Substitutions in a nanobody against a Streptomyces CATRA-associated small protein

The target is a CATRA-Associated Small Protein domain-containing protein from an unclassified Streptomyces, and the sequence used may be just one domain of it.

Target sequence: MDMLDAVRHWRLTPSGWARVQEALQELEAALQAEDERRVHRATALVGLCGPTRVGSSLSPGLDEPEAPPPSTLEIINRIVRRIAPDEETVPADDGR

The binder is a 123-residue nanobody, numbered sequentially rather than by an antibody scheme.

Starting design: QVQLQESGGGLVQAGGSLRLSCTASGRTSSIKSMGWFRQAPGKDREFVAAIHLILGLTDNAGSVKGRFTISRDNAKNTVYLQMNSLKPEDTAVYYCAATTRYRRLDLDNAKYWGQGTQVTVSS

Here is the predicted structure of the unmutated complex.
Amino acid sequence: MDMLDAVRHWRLTPSGWARVQEALQELEAALQAEDERRVHRATALVGLCGPTRVGSSLSPGLDEPEAPPPSTLEIINRIVRRIAPDEETVPADDGR
Amino acid sequence: QVQLQESGGGLVQAGGSLRLSCTASGRTSSIKSMGWFRQAPGKDREFVAAIHLILGLTDNAGSVKGRFTISRDNAKNTVYLQMNSLKPEDTAVYYCAATTRYRRLDLDNAKYWGQGTQVTVSS
Repeated sequence: MDMLDAVRHWRLTPSGWARVQEALQELEAALQAEDERRVHRATALVGLCGPTRVGSSLSPGLDEPEAPPPSTLEIINRIVRRIAPDEETVPADDGR
Repeated sequence: QVQLQESGGGLVQAGGSLRLSCTASGRTSSIKSMGWFRQAPGKDREFVAAIHLILGLTDNAGSVKGRFTISRDNAKNTVYLQMNSLKPEDTAVYYCAATTRYRRLDLDNAKYWGQGTQVTVSS
């Protein structure tokens, strides 16, 4: 089991997904730069964005947790293609 | 310099299981991914499975998907290949390999290799 596969199954609020997307963008950039410290830091940041016990103070009806948005899945797919291309990727939006 | 040492090979009946280990020593902080290739007599060396030591991403050849599982213990600098539902076609010398690149492990970027361990699956 790997972190990016776990992310594909997370359910987060839209603001949660915004934080995940920023962390994944940094991870992709760090991998491209082959910058070990940035890779470790970005990996930790993605993990910190994961689902926690959601506070009971949520506003009713507006911030429902949701599956990963297409933009997040696209970043994940690019990282997977670089590192482990035989893993199946989840289409973000194939425009069928 | 990195040295890779395999263990766990042997003879097993079809349908059985084996667990291979590969331990890295030396300048192990340079390694980004580790994995396994195999070579049957008269055939080319082929990719089996790999794992990224930081991200935990795994990569499996189609022929072993669902039967083999790669895992890691970073504290011991060791990766494991759990081989289940073994078939005579899995008979080969299994080689541990490692890359220092943030790319998929492949024959072109594998920098370090183990000596190989024989796996023989009898019918």

The target's site combines hydrophobic residues on helices (L4, L27, L31, V39, I83) with polar or charged ones (E34, E36, H40, R82) and an acidic loop around D86. The starting nanobody meets it with its three binding loops, CDR1, CDR2 and CDR3. All structures and binding effects described here are computed from models, and none is measured.

Variant 1. I31V is expected to make little difference. Binder position 31, in CDR1, has no lasting contact with the target as either isoleucine or valine, so losing a methyl group probably costs nothing at the interface. The starting design is kept.

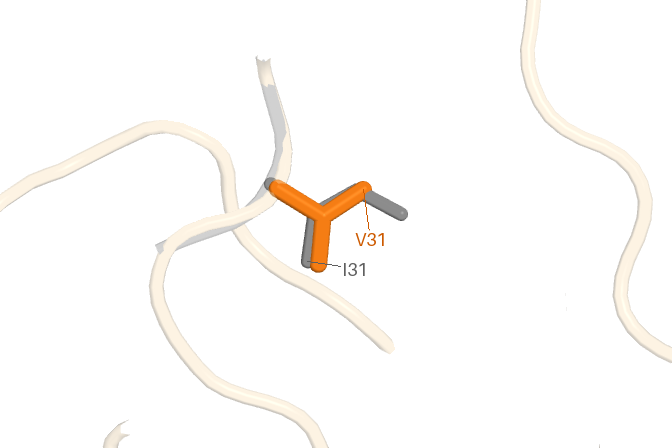
I31V, with no target residue near enough to draw; close-ups show the old side chain in gray, the new one in orange and target residues in blue. Each close-up shows one of several predicted models, with close polar atoms joined by dashes; some don't hold up in repeat predictions, and the text doesn't count them.

Variant 2. Together, D59R, Y102R and R104M are expected to hurt. In the starting design, D59 of CDR2 hydrogen-bonds to the backbone of target D86. In CDR3, Y102 rests against target L31, E34 and V39, and both Y102 and R104 make backbone hydrogen bonds to target R82. The variant cannot be placed reliably on the target, so its contacts are unknown, and the blame cannot be divided.

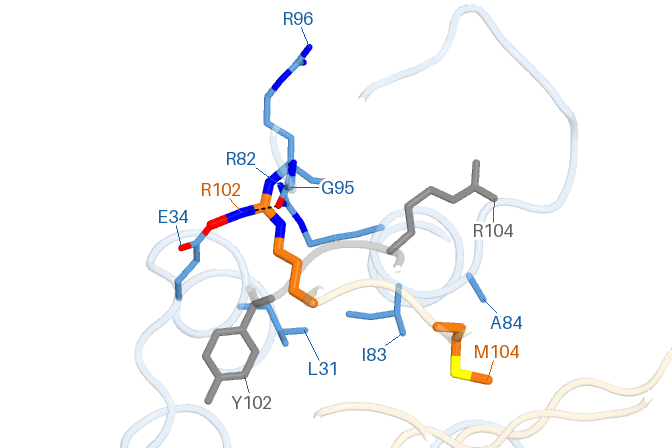
Y102R and R104M, with target L31, E34, R82, I83 and A84.

Variant 3. G56Y, D59F and R104Y are also expected to hurt. They put aromatic rings at a CDR2 glycine that only grazes target D2 and at two charged positions facing target A84 to D86. Crowding or the loss of D59's hydrogen bond could be responsible, but the model finds no dependable binding arrangement to examine.

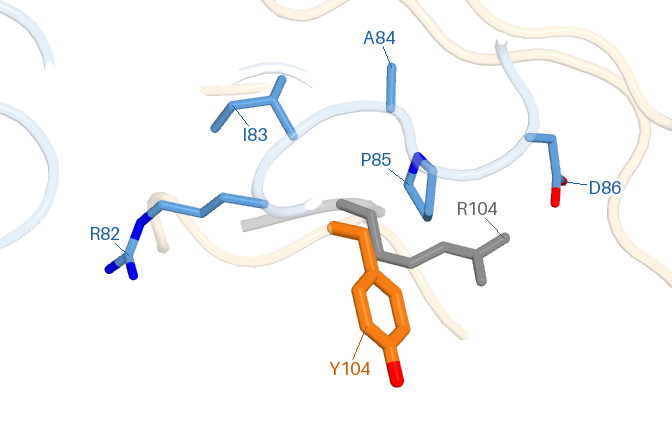
R104Y, with the variant laid onto the earlier design's pose, beside target R82 to D86.

Variant 4. Y102W alone is expected to hurt. The tyrosine's fit against target L31, E34 and V39 gives way to an uncertain placement of the whole binder. Tryptophan is aromatic too, but it is bulkier and lacks the hydroxyl, which suggests that this spot needs more than just any ring.

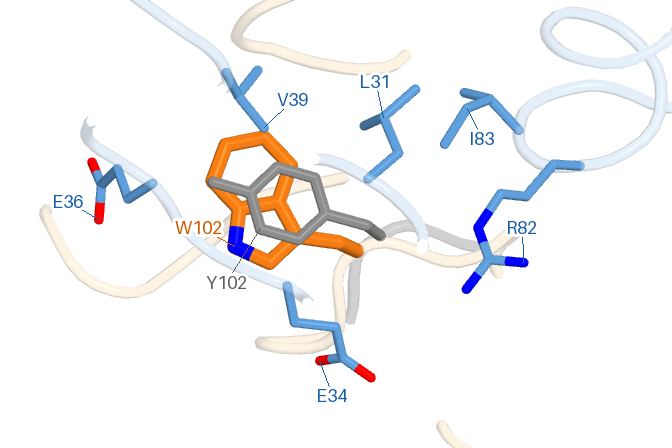
Y102W, with target L31, E34, E36, V39, R82 and I83.

Variant 5. L57I, R103S and N109S are expected to help, and all three are carried forward in the best design so far. In CDR2, L57 touches target D2, L4, V80 and I83, whereas I57 keeps only I83. In CDR3, R103 lies against target R82, positive beside positive, while S103 just brushes R82 and I83. Position 109 stays off the target. Elsewhere, framework residue N60 gains hydrogen bonds to target E87, though binder D59 also comes near that like charge. Relief of the repulsion between arginines is a plausible reason for the gain, but no substitution is isolated here.

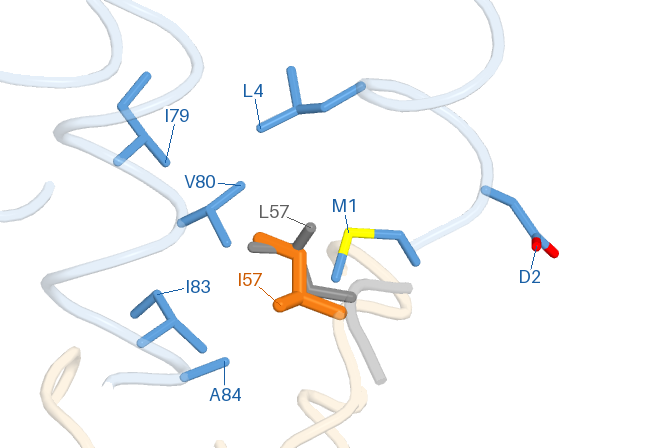
L57I, with target D2, L4, V80 and I83 among its neighbors.

Variant 6. I57V is expected to hurt relative to variant 5. Both side chains lie against target I83, so the contacts show no clear loss. Valine is one carbon smaller and may fill this hydrophobic space less well. I57 stays.

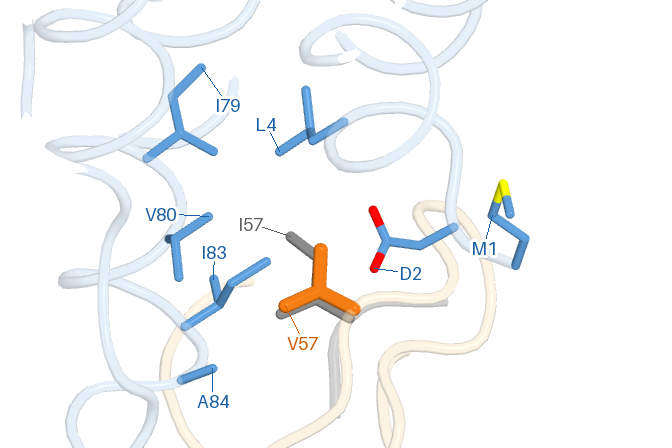
I57V, with target L4, I79, V80 and I83 among the residues drawn.

Variant 7. The CDR3 substitution R101G is expected to hurt. R101, which forms a salt bridge with target E34 in the starting design, only skims it in the best design so far, as does the glycine. However, neighboring Y102 loses its backbone hydrogen bond to target R82. Glycine's flexibility may loosen the loop that presents the tyrosine.

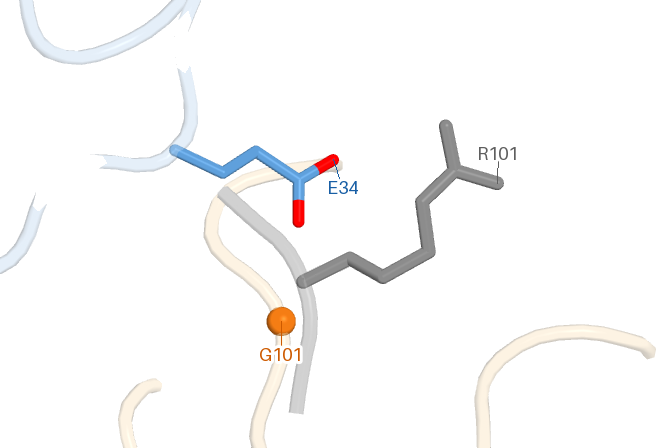
R101G, beside target E34.

Variant 8. Three adjacent CDR2 substitutions, I54S, L55W and G56F, are expected to hurt considerably. S54 gives up the isoleucine's faint contact with target H40, and F56, like the glycine, hardly reaches D2. W55 keeps the leucine's partners, target L27 and L31, and adds V39, T43 and I83. Touching more residues does not ensure a better fit: the large rings may strain the loop, or the serine may leave a gap.

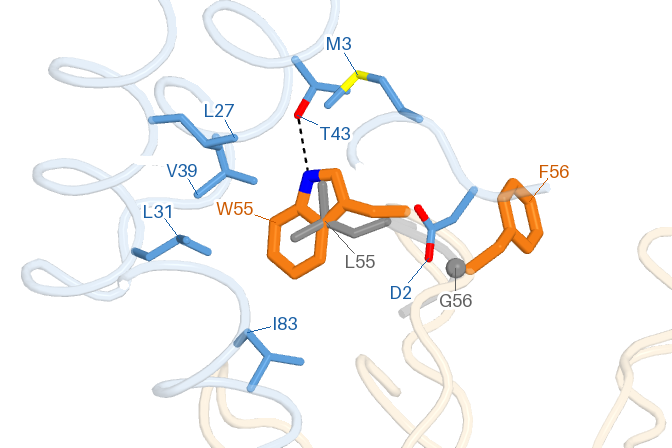
L55W and G56F, with target D2, L27, L31, V39, T43 and I83.

Variant 9. S33L is expected to leave binding about the same. In CDR1, the leucine reaches target I83, which the serine does not, and the binder shifts. Binder F47 now meets target A84 and P85, and I57 meets L4. In exchange, binder K32 loses its salt bridge to E36, H52 leaves I83, and D59 loses its hydrogen bond to D86. Gains and losses seem to cancel, and S33 is retained.

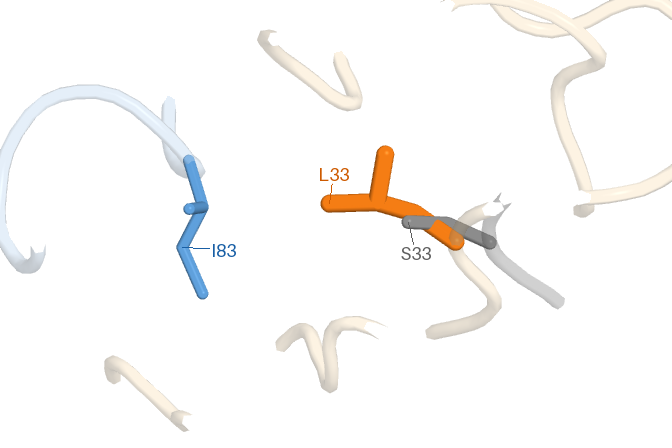
S33L, beside target I83.

Variant 10. D106T is expected to hurt badly. Neither residue at this CDR3 position has a stable contact with the target, yet binder D59 loses both its packing and its hydrogen bond with target D86. The aspartate may support the binder's own loop structure, although the contacts do not show how the effect travels.

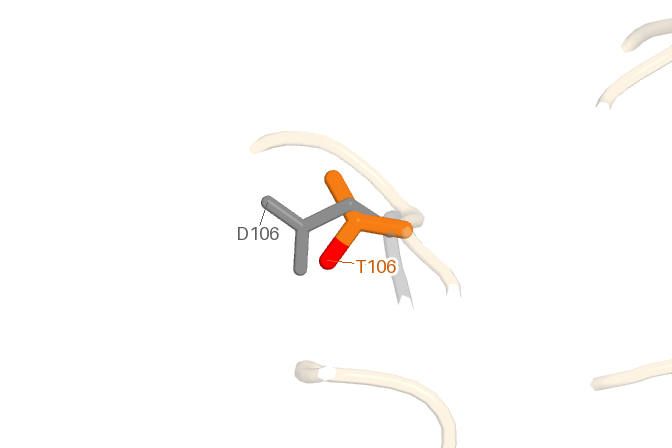
D106T, with no target residue near enough to draw.

Variant 11. L55I, D59Y and R101H are expected to hurt greatly. They alter the leucine lying against target L27 and L31, the aspartate bonded to D86, and the arginine near E34. Isoleucine branches closer to the backbone than leucine, and histidine is mostly uncharged, but with no trustworthy model of the complex, none can be singled out.

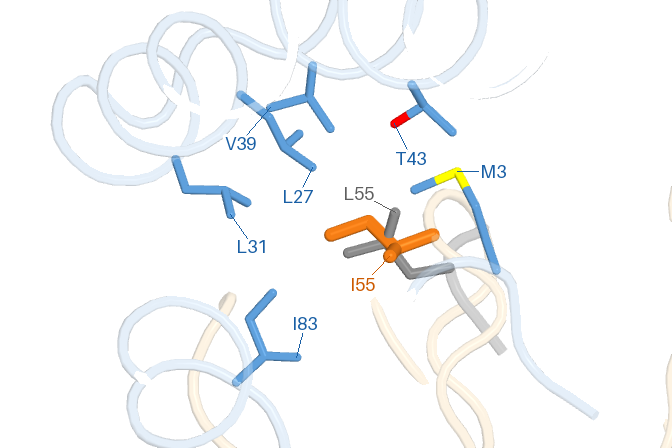
L55I, with target M3, L27, L31, V39, T43 and I83.

Variant 12. The combination of H52W, D59P and R104L is expected to hurt severely. H52 in CDR2 normally sits against target I83, D59 against A84 and D86, and R104 against P85. The binder's position again becomes uncertain. Added bulk, proline's backbone constraint and the loss of two polar side chains could each contribute.

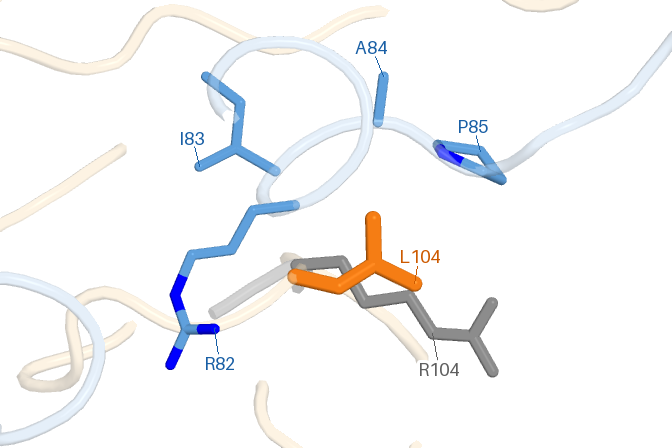
R104L, with target R82, I83, A84 and P85.

Variant 13. I31V, I57V and S109N are expected to hurt. Positions 31 and 109 remain clear of the target, while V57 keeps target I83 and adds D2. Binder R101 settles against E34 and R104 against I83, but Y102 loses its backbone hydrogen bond to R82. Since I57V is unfavorable alone, it may be enough to explain the result.

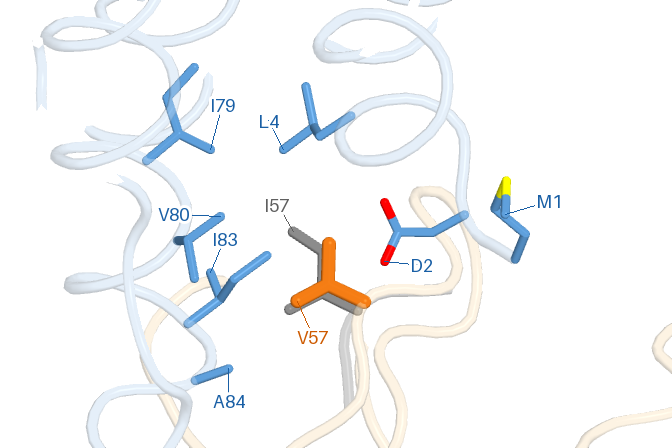
I57V, with target D2, L4, V80 and I83 among its neighbors.

Variant 14. I31V and I57V, now with S103R, are expected to hurt by a wide margin. V31 stays off the target, V57 still meets I83, and R103, like the serine, only brushes R82 and I83. The contacts therefore explain little. The drop exceeds those of variants 6 and 13, which fits the idea that a positive charge near target R82 is unwelcome.

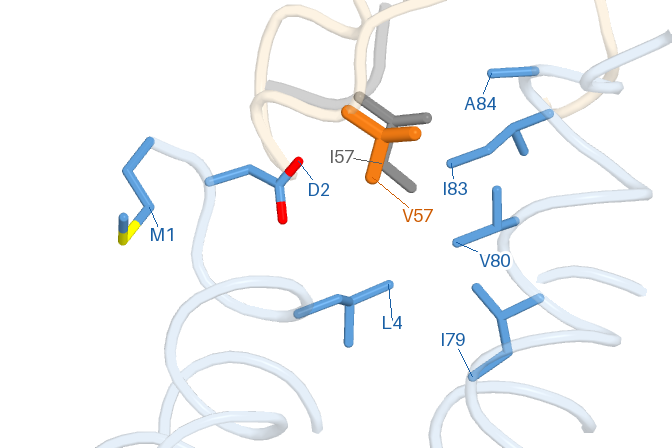
I57V, with target I79, V80, I83 and A84 among the residues drawn.

Variant 15. S29Y, D59S and R104K are expected to hurt. In CDR1, Y29 loses the serine's slight contact with target E36. K104 preserves the arginine's backbone bond to R82 and its contact with P85. S59 keeps A84 but lets go of D86, and the framework hydrogen bonds from N60 to target E87 and from K65 to D86 are reduced or lost. Despite sitting near like charges, D59 may help hold this polar network together.

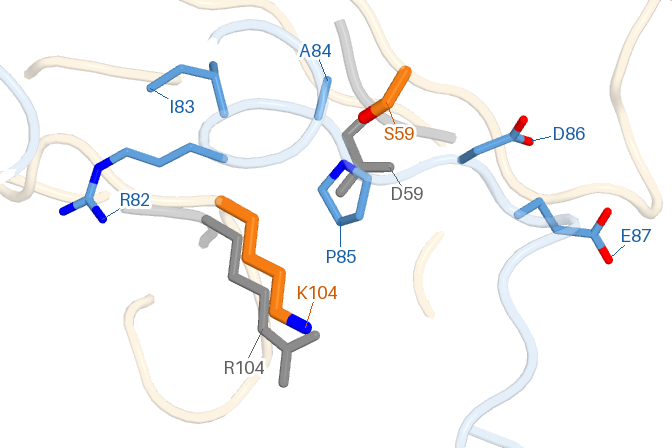
D59S and R104K, with target R82 to E87.

Variant 16. I54L is expected to help substantially, and it is added to the best design so far. The isoleucine only grazes target H40, whereas leucine sits firmly against it. The two side chains are the same size, so the gain probably comes from shape: leucine branches one carbon farther out and may meet the histidine ring more snugly.

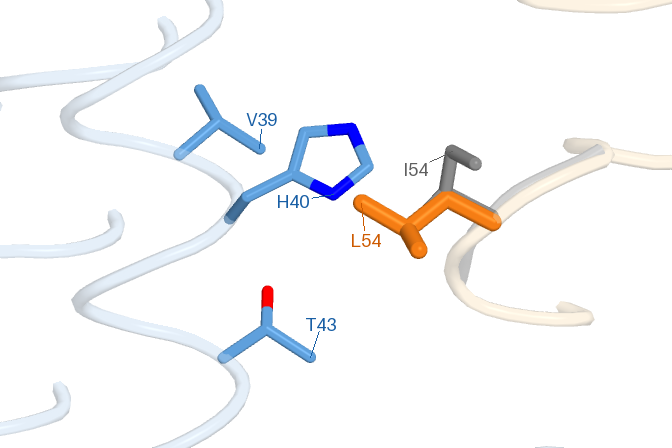
I54L, with target V39, H40 and T43.

Variant 17. Compared with variant 16, S29T, K32H and G56V are expected to hurt a great deal. T29 stays at the fringe of target E36, and V56 skims D2 but no longer M1. The clearest change is that H32 cannot sustain the lysine's salt bridge with E36. That is a likely cost, though valine may also restrict a turn that glycine allows.

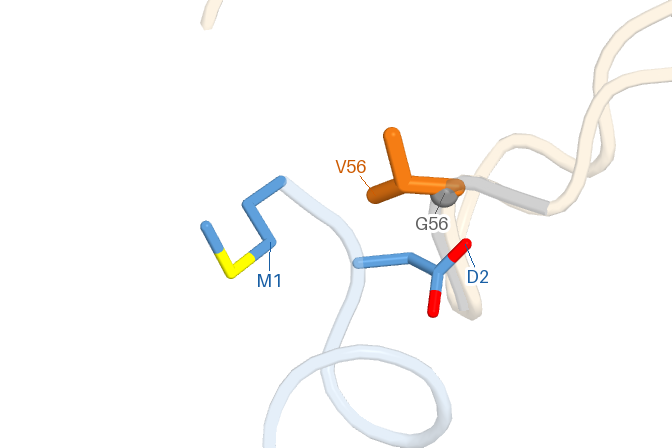
G56V, beside target M1 and D2.

Variant 18. I57L is expected to be roughly neutral. Leucine regains target D2, L4 and V80 alongside I83, with no clear benefit, and I57 is kept. This suggests that the gain in variant 5 owes more to its other substitutions, though position 54 has changed since then.

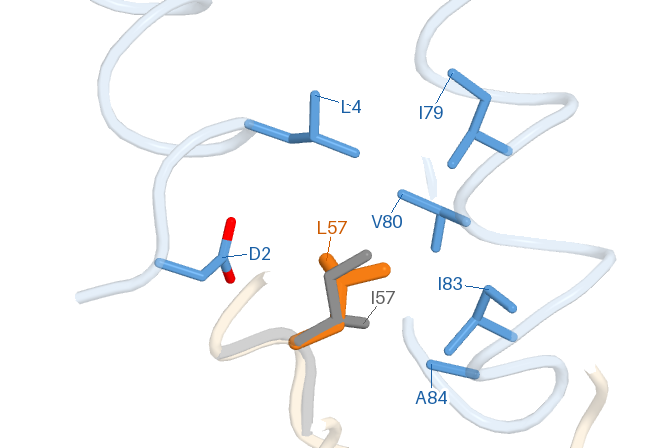
I57L, with target D2, L4, I79, V80, I83 and A84.

Variant 19. S29N is expected to have little effect. Serine and asparagine both make only glancing contact with target E36, so this edge position seems to accept either small polar residue. S29 is kept.

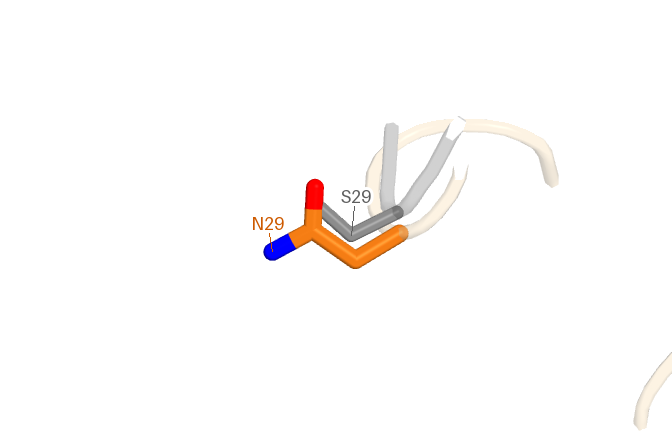
S29N, with no target residue near enough to draw.

The best design overall is variant 16, which carries I54L, L57I, R103S and N109S. It is predicted to bind far better than the starting design, and its interface is modelled with confidence.

Final design: QVQLQESGGGLVQAGGSLRLSCTASGRTSSIKSMGWFRQAPGKDREFVAAIHLLLGITDNAGSVKGRFTISRDNAKNTVYLQMNSLKPEDTAVYYCAATTRYSRLDLDSAKYWGQGTQVTVSS

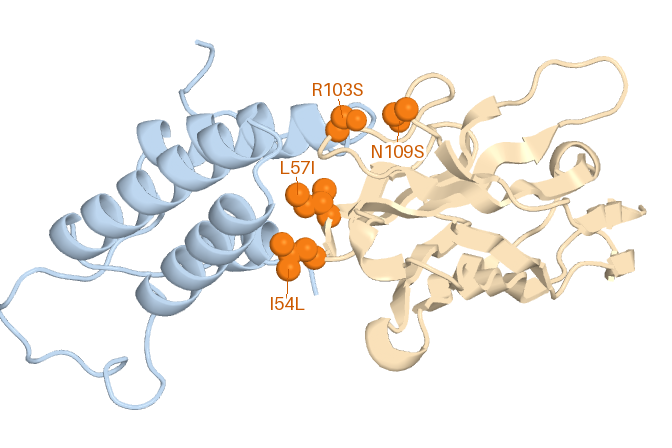
The whole final complex, with the target in pale blue, the binder in pale orange and the side chains that differ from the start as orange spheres.

Against this target, the predictions favor well-fitted, medium-sized hydrophobic side chains in CDR2: leucine at 54 against target H40, and isoleucine or leucine at 57 against I83, which binder H52 also touches. In CDR3 they favor tyrosine at 102, lying across target L31, E34, E36 and V39, with the backbones of 102 and 104 bonded to R82. Polar contacts complete the modelled interface: binder K32 pairs with target E36, R104 pairs with D86, and D59, N60 and K65 hydrogen-bond to D86 and E87. Serine appears preferable to arginine at 103, though that substitution is never tested alone.

The predictions argue against valine at 57, tryptophan at 102, glycine at 101 and threonine in place of D106, even though position 106 lies off the target. Every variant that replaces K32, L55, G56, D59 or R104 also fares worse, but always with other substitutions present, so keeping those residues is a more tentative recommendation. Throughout, a good fit and intact polar contacts appear to matter more than added bulk.